Scientist: The target is a response regulator receiver domain-containing protein from Citreimonas salinaria, with this sequence: MRNVGTTSVLILDDEVIVALDLAQTVEDAGFSVSGPFHAAAPALQAIEQAPPRAAILDVNLGGQKTSRDVAALLSDMDVPFIFLTGYDVSGSDVLEAFPAVERVSKPVDMVGLIGWVQKTVVR
The starting nanobody, numbered sequentially along the chain, is: QVQLQESGGGLVQAGGSLRLSCAASGSISSIFTMGWYRQAPGKQREFVAISTRRRGYAAGSVKGRFTISRDNAKNTVYLQMNSLEPEDTAVYYCNVLDNGDEYWGQGTQVTVSA
Every structure and every outcome discussed here is a computer prediction, not a laboratory measurement. The first variant is p.Thr33Lys, in CDR1. How does it compare with the starting design as the baseline?

Colleague: It is far inferior by the score, so the baseline is unchanged. The binder's Thr33 hydrogen-bonds to the target's Arg68 and Asp69 and rests against Arg68. For Lys33 there is no dependable predicted placement. A likely reason is that a long, positive side chain is unwelcome beside the positive Arg68.

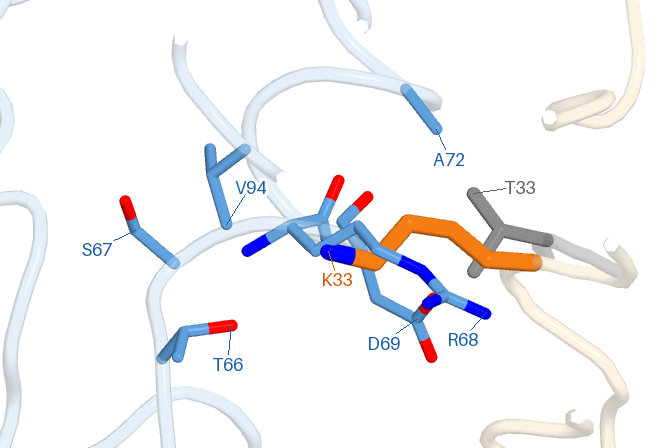
p.Thr33Lys laid onto the earlier design's pose, with the old side chain gray, the new one orange, and target residues including Arg68 and Asp69 blue. Here and below, any dashes link polar atoms that lie close in one sampled model; the description keeps to bonds found in a majority of the models.

Scientist: Next is a triple replacement, p.Ile50Val/p.Arg54Ser/p.Leu97Glu, with two changes in CDR2 and one in CDR3. What happens?

Colleague: By the score this variant is far inferior, and the starting design remains the baseline. There, Ile50 sits on the target's Arg68 and Ala97, and Leu97 covers Arg68 and Asp69. Arg54 holds Asp76 through its own backbone and also through its side chain, which bonds to the backbone of Asp76. None of the new contacts can be trusted. Ser54 lacks the positive charge that suits acidic Asp76, which may contribute, but the three effects can't be separated.

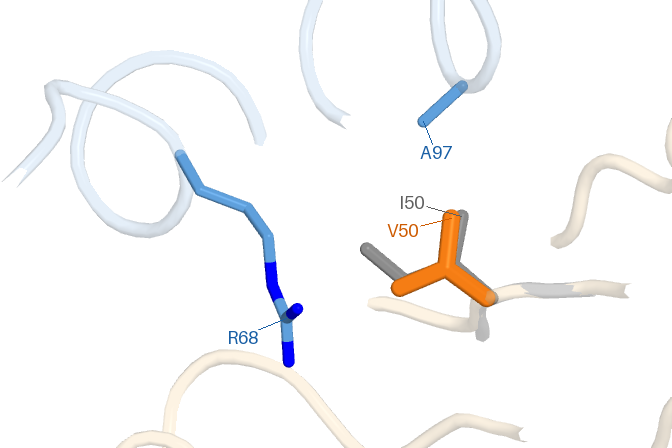
p.Ile50Val laid onto the earlier design's pose, with the target's Arg68 and Ala97.

Scientist: p.Arg53Lys in CDR2 keeps the positive charge. Does it matter?

Colleague: It does: the variant is inferior by the score, though not by the wide margin of the first two, and the baseline stays. In the baseline, Arg53 reaches the target's Asp76 with a hydrogen bond from its backbone. The predicted position of Lys53 is unreliable. Since the charge is the same and the known contact isn't made by the side chain, the contacts don't explain the drop.

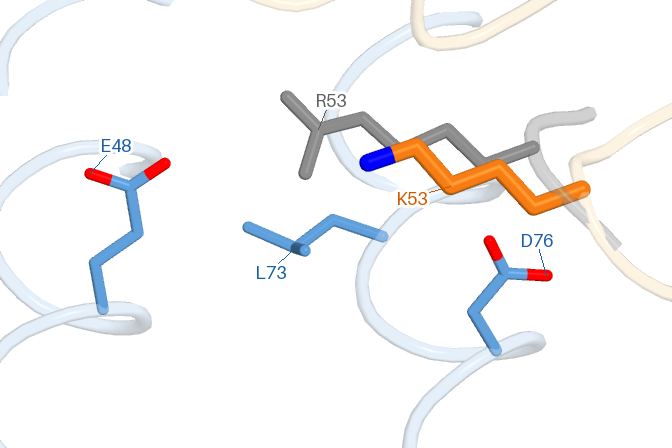
p.Arg53Lys, with the target's Glu48, Leu73 and Asp76.

Scientist: What about p.Thr52Ser, also in CDR2, which removes one methyl group?

Colleague: It is far superior by the score and becomes the new baseline. Thr52 touches the target's Ala72 and hydrogen-bonds to Asp76; Ser52 keeps the bond to Asp76 while the Ala72 contact drops out. Elsewhere, Thr33 now also rests against Asp69, and Arg53 forms a salt bridge with Glu48. The smaller side chain may let the loop settle more favorably, though that is an inference.

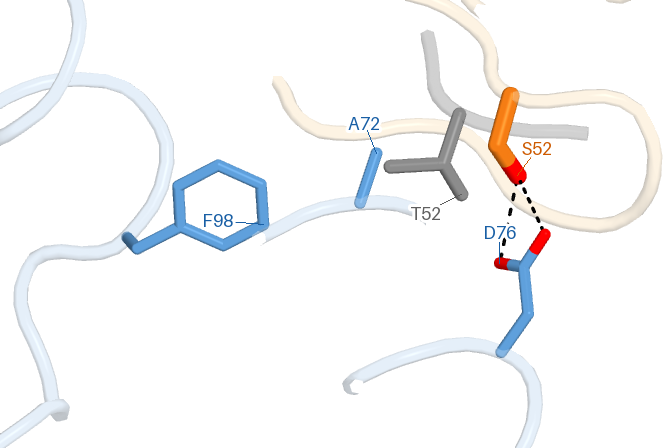
p.Thr52Ser, with the target's Ala72, Asp76 and Phe98.

Scientist: Against that new baseline, consider p.Phe32Tyr/p.Tyr57Lys/p.Asn95Ser, one replacement in each CDR.

Colleague: The combination is far inferior by the score and isn't carried forward. Phe32 lies over the target's Leu44, Glu48, Asp69 and Leu73. Tyr57 covers Ser75, Ala97 and Phe98 and hydrogen-bonds to Asp76, while Asn95 bonds to Arg68. No replacement has a reliable predicted position. Lys57 has no aromatic ring to offer Phe98, a plausible weakness, but nothing here isolates it from the other two.

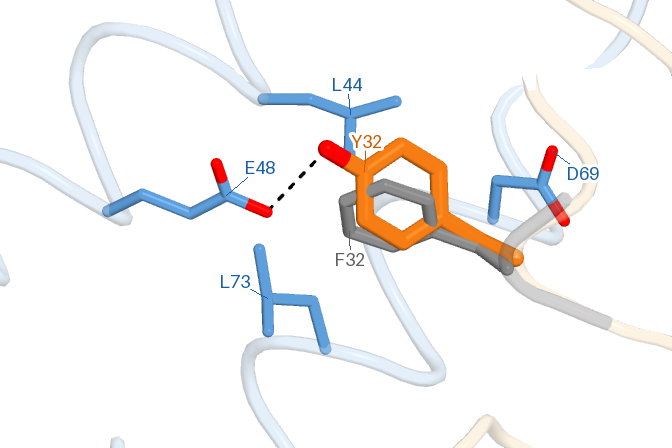
p.Phe32Tyr, with the target's Leu44, Glu48, Asp69 and Leu73.

Scientist: And p.Thr33His/p.Arg55Lys/p.Asn99Leu, again spread over the three CDRs?

Colleague: Far inferior by the score, so the Ser52 design is still the baseline. Its Thr33 bonds to the target's Arg68 and Asp69, and Arg55 pairs with Asp78 and bonds to the backbone of Ser75. Asn99 only grazes Ala41. All three new side chains lack a dependable placement. His33 is bulkier than Thr in a spot already in close contact, which may hurt, but the blame can't be divided.

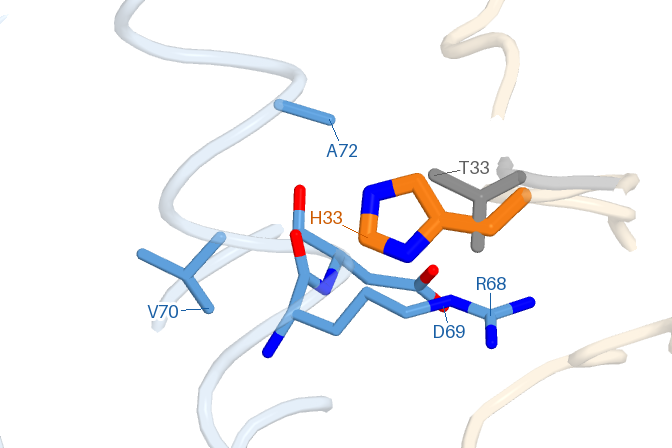
p.Thr33His laid onto the earlier design's pose, with target residues including Arg68 and Asp69.

Scientist: The next variant is p.Met34Gly/p.Arg53Glu/p.Gly100Tyr. How does it fare?

Colleague: It is far inferior by the score, and the baseline holds. Met34 and Gly100 make only marginal contact, with the target's Arg68 and Lys65 respectively, whereas Arg53 has its salt bridge to Glu48. The new contacts can't be read with confidence. Glu53 would set negative against negative at Glu48, a probable cost, though the other two replacements may share in the result.

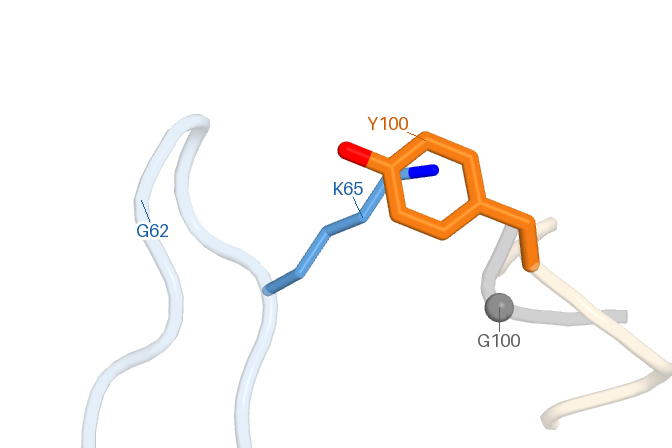
p.Gly100Tyr laid onto the earlier design's pose, with the target's Gly62 and Lys65.

Scientist: p.Gly100Thr tests that CDR3 position by itself. What is the outcome?

Colleague: This single replacement is far inferior by the score; the baseline keeps Gly100. The glycine has just a slight contact with the target's Lys65, and Thr100 has no trustworthy predicted pose. So little contact is at stake that the loss probably concerns the loop: glycine is the smallest and most flexible residue, and any side chain may disturb it.

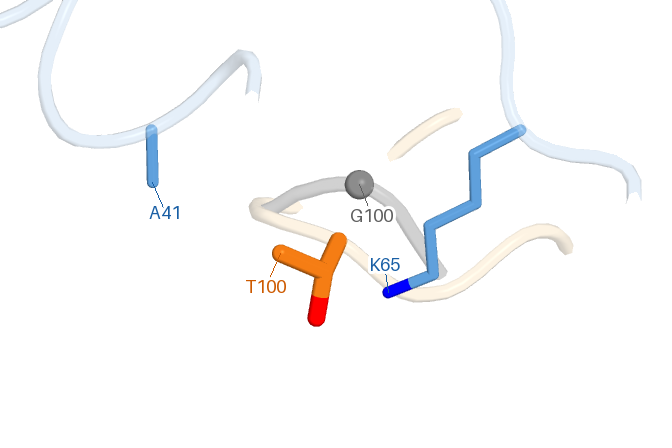
p.Gly100Thr laid onto the earlier design's pose, with the target's Ala41 and Lys65.

Scientist: p.Glu102Asp, near the end of CDR3, keeps the charge and shortens the side chain. Is it tolerated?

Colleague: No, it is far inferior by the score, and Glu102 stays in the baseline. Glu102 has no steady contact with the target, and Asp102 merely brushes Gln64. The changes appear elsewhere: Phe32 loses Asp69 and Leu73, and Thr33 loses its contact with Arg68, while Ile31 gains Glu48 and Leu73 and Tyr57 gains a hydrogen bond to Ser75. Those shifts don't clearly account for so large a drop.

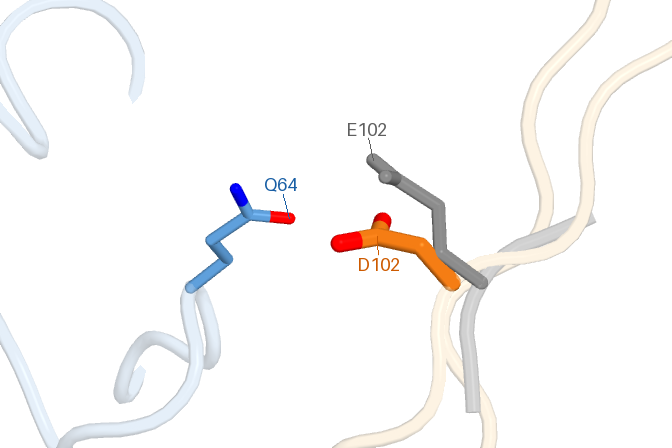
p.Glu102Asp, with the target's Gln64.

Scientist: What does p.Tyr57Pro do in CDR2?

Colleague: Again the variant is far inferior by the score, leaving the baseline as it was. Tyr57 spreads over the target's Ser75, Ala97 and Phe98 and hydrogen-bonds to Asp76. Pro57 can't be placed with confidence. Proline has neither the aromatic ring nor the hydroxyl, so losing that broad cover is a reasonable explanation.

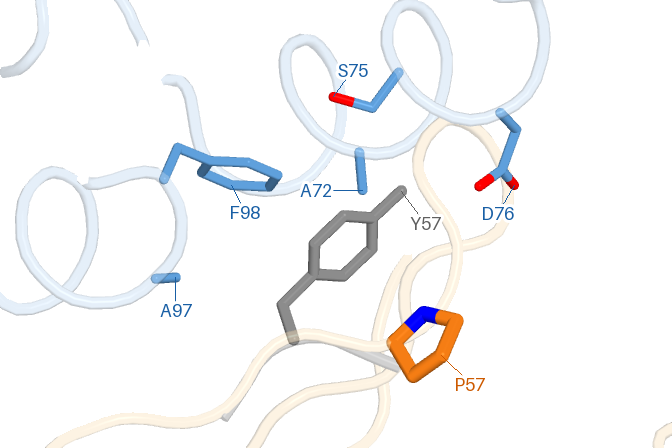
p.Tyr57Pro laid onto the earlier design's pose, with target residues including Asp76, Ala97 and Phe98.

Scientist: Three CDR2 replacements come together in p.Ile50Leu/p.Ser52Leu/p.Arg54Lys. Do they help?

Colleague: They don't: the variant is far inferior by the score and is dropped. In the baseline, Ile50 nestles against the target's Arg68, Ala97 and Phe98, Ser52 hydrogen-bonds to Asp76, and the Arg54 side chain bonds to the backbone of Asp76. The replacements have no reliable predicted contacts. Leu52 is larger and can't make a side-chain hydrogen bond to Asp76, a likely handicap, but its share is unknown.

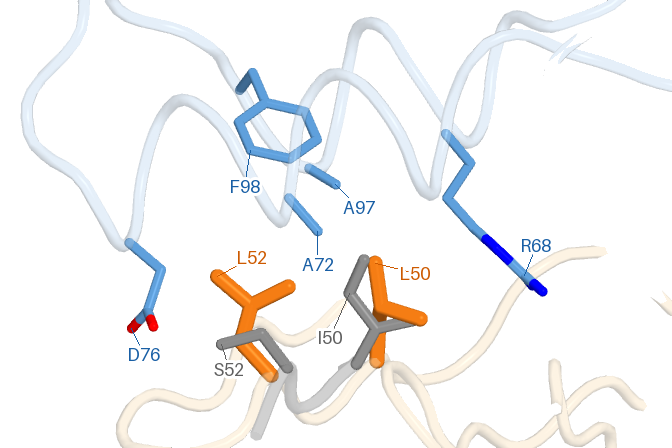
p.Ile50Leu/p.Ser52Leu, with target residues including Arg68, Ala72 and Asp76.

Scientist: How about p.Ser30Arg/p.Phe32Tyr/p.Tyr57Phe, two in CDR1 and one in CDR2?

Colleague: This one is superior by the score and becomes the new baseline. Ser30 has no steady contact, whereas Arg30 forms a salt bridge with the target's Glu48. Tyr32 still covers Leu44, Asp69 and Leu73 and adds a hydrogen bond to Glu48. Phe57 stays on Ala97 and Phe98 but gives up the bond to Asp76. Arg53 loses its salt bridge to Glu48, and the Arg54 backbone gains a bond to Asp76. Opposite charges at Arg30 and Glu48 plausibly help, though the gain belongs to the trio.

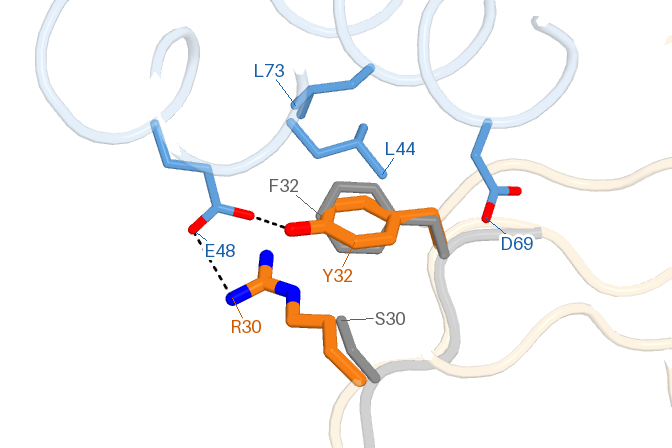
p.Phe32Tyr/p.Ser30Arg, with the target's Leu44, Glu48, Asp69 and Leu73.

Scientist: From that baseline, what follows from p.Tyr32Met/p.Arg54Glu/p.Phe57Ile?

Colleague: A far inferior result by the score, so the baseline doesn't move. It has Tyr32 on the target's Leu44, Asp69 and Leu73 with a bond to Glu48, Arg54 bonded to Asp76, and Phe57 on Ala97 and Phe98. The new side chains have no dependable positions. Glu54 would probably repel acidic Asp76, yet two aromatic rings vanish as well, and the effects are entangled.

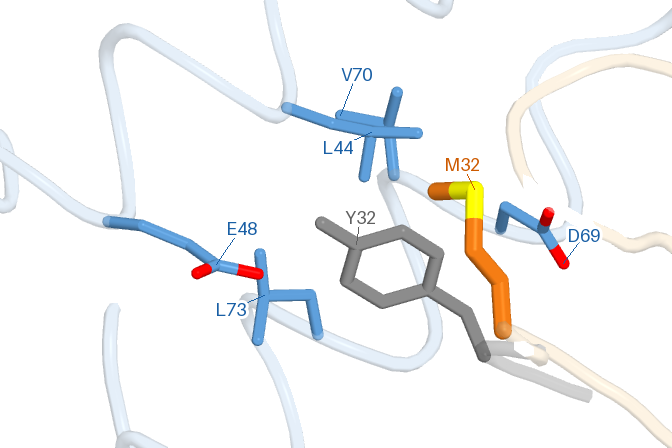
p.Tyr32Met laid onto the earlier design's pose, with target residues including Leu44, Glu48 and Asp69.

Scientist: p.Gly100Thr can be asked again, now in the newer baseline. Does the background change the answer?

Colleague: The answer is the same: far inferior by the score, with Gly100 retained. As before, glycine makes only a faint contact with the target's Lys65, and Thr100 has no credible predicted placement. A loop that tolerates no added side chain remains the simplest inference.

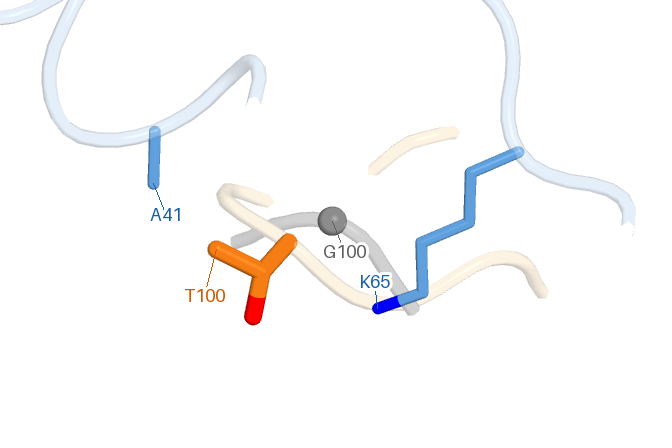
p.Gly100Thr in the newer background, laid onto the earlier design's pose, with the target's Ala41 and Lys65.

Scientist: And p.Asn99Arg/p.Gly100Thr/p.Glu102Asp, all in CDR3?

Colleague: The trio is far inferior by the score, and the baseline stands. Arg99 finds no lasting contact, and Thr100 rests on the target's Ala41. Tyr37 and Phe47 gain contact with Arg68, and Ser52 with Asp76, but Tyr32 loses Asp69 and Thr33 loses Arg68 entirely. Asp102 also ends up near Asp69, where like charges should repel. That may add to the damage without explaining all of it.

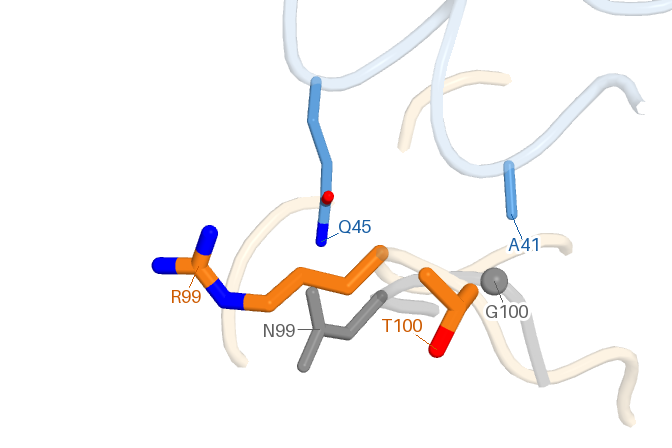
p.Asn99Arg/p.Gly100Thr, with the old binder laid onto the new pose and the target's Ala41 and Gln45.

Scientist: What does p.Tyr32Asp do in CDR1?

Colleague: It is far inferior by the score, so Tyr32 remains in the baseline. Tyr32 covers the target's Leu44, Asp69 and Leu73 and bonds to Glu48; Asp32 has no reliable predicted pose. A small, negative side chain loses the aromatic cover and faces two acidic residues, which probably explains the drop.

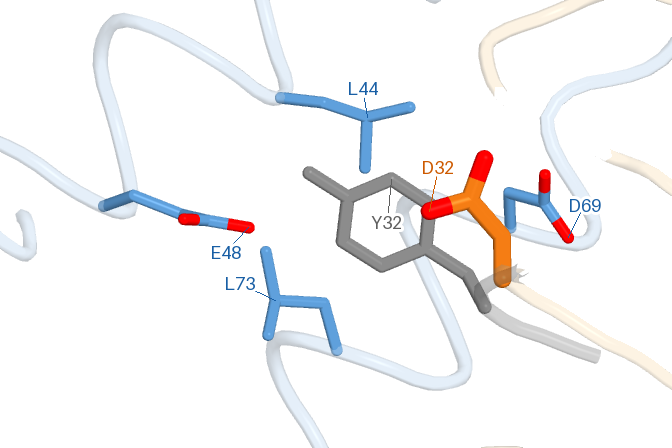
p.Tyr32Asp laid onto the earlier design's pose, with the target's Leu44, Glu48, Asp69 and Leu73.

Scientist: Which design is the overall best, then, and what does it carry?

Colleague: It is the baseline set by the Arg30, Tyr32 and Phe57 trio, which also carries Ser52. It is far superior to the starting design by the score, and its predicted interface is confident. The sequence is: QVQLQESGGGLVQAGGSLRLSCAASGSISRIYTMGWYRQAPGKQREFVAISSRRRGFAAGSVKGRFTISRDNAKNTVYLQMNSLEPEDTAVYYCNVLDNGDEYWGQGTQVTVSA

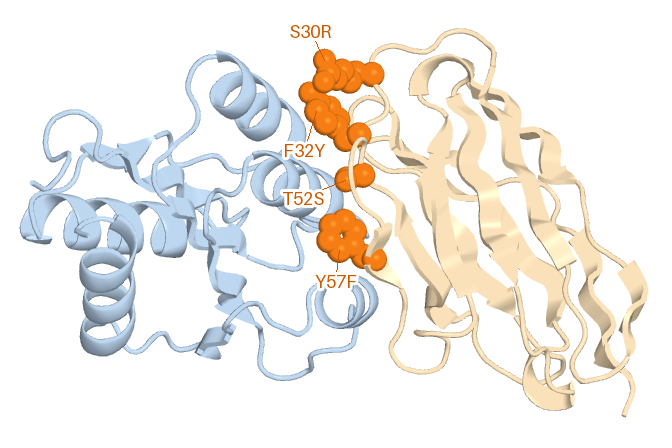
The whole final complex, with the target pale blue, the binder pale orange, and the side chains that differ from the start shown as orange spheres.

Scientist: What does this target want from a binder?

Colleague: The predictions favor aromatic side chains at 32 and 57, over the target's Leu44 and Leu73 and over Ala97 and Phe98. Tyr and Phe both appear in favored designs at each position; Asp32 and Pro57 fail alone, while Met32, Lys57 and Ile57 fail only in company.

Position 52 favors a small hydroxyl side chain near Asp76, with Ser ahead of Thr. Position 33 favors Thr between Arg68 and Asp69; Lys fails there alone, and His fails in a mixture.

The target's acidic residues suit arginine: 30 with Glu48, 54 with Asp76, and 55 with Asp78. Arg53 is preferred to Lys, for reasons the contacts leave open. Negative charge at 53 or 54 looks unwise, though it was only tried alongside other changes. Ile50, Asn95 and Leu97, all touching Arg68, are best kept, with the same caveat.

In CDR3, keep Gly100, since Thr fails there in two backgrounds, and keep Glu102, where even Asp is costly without a clear contact reason.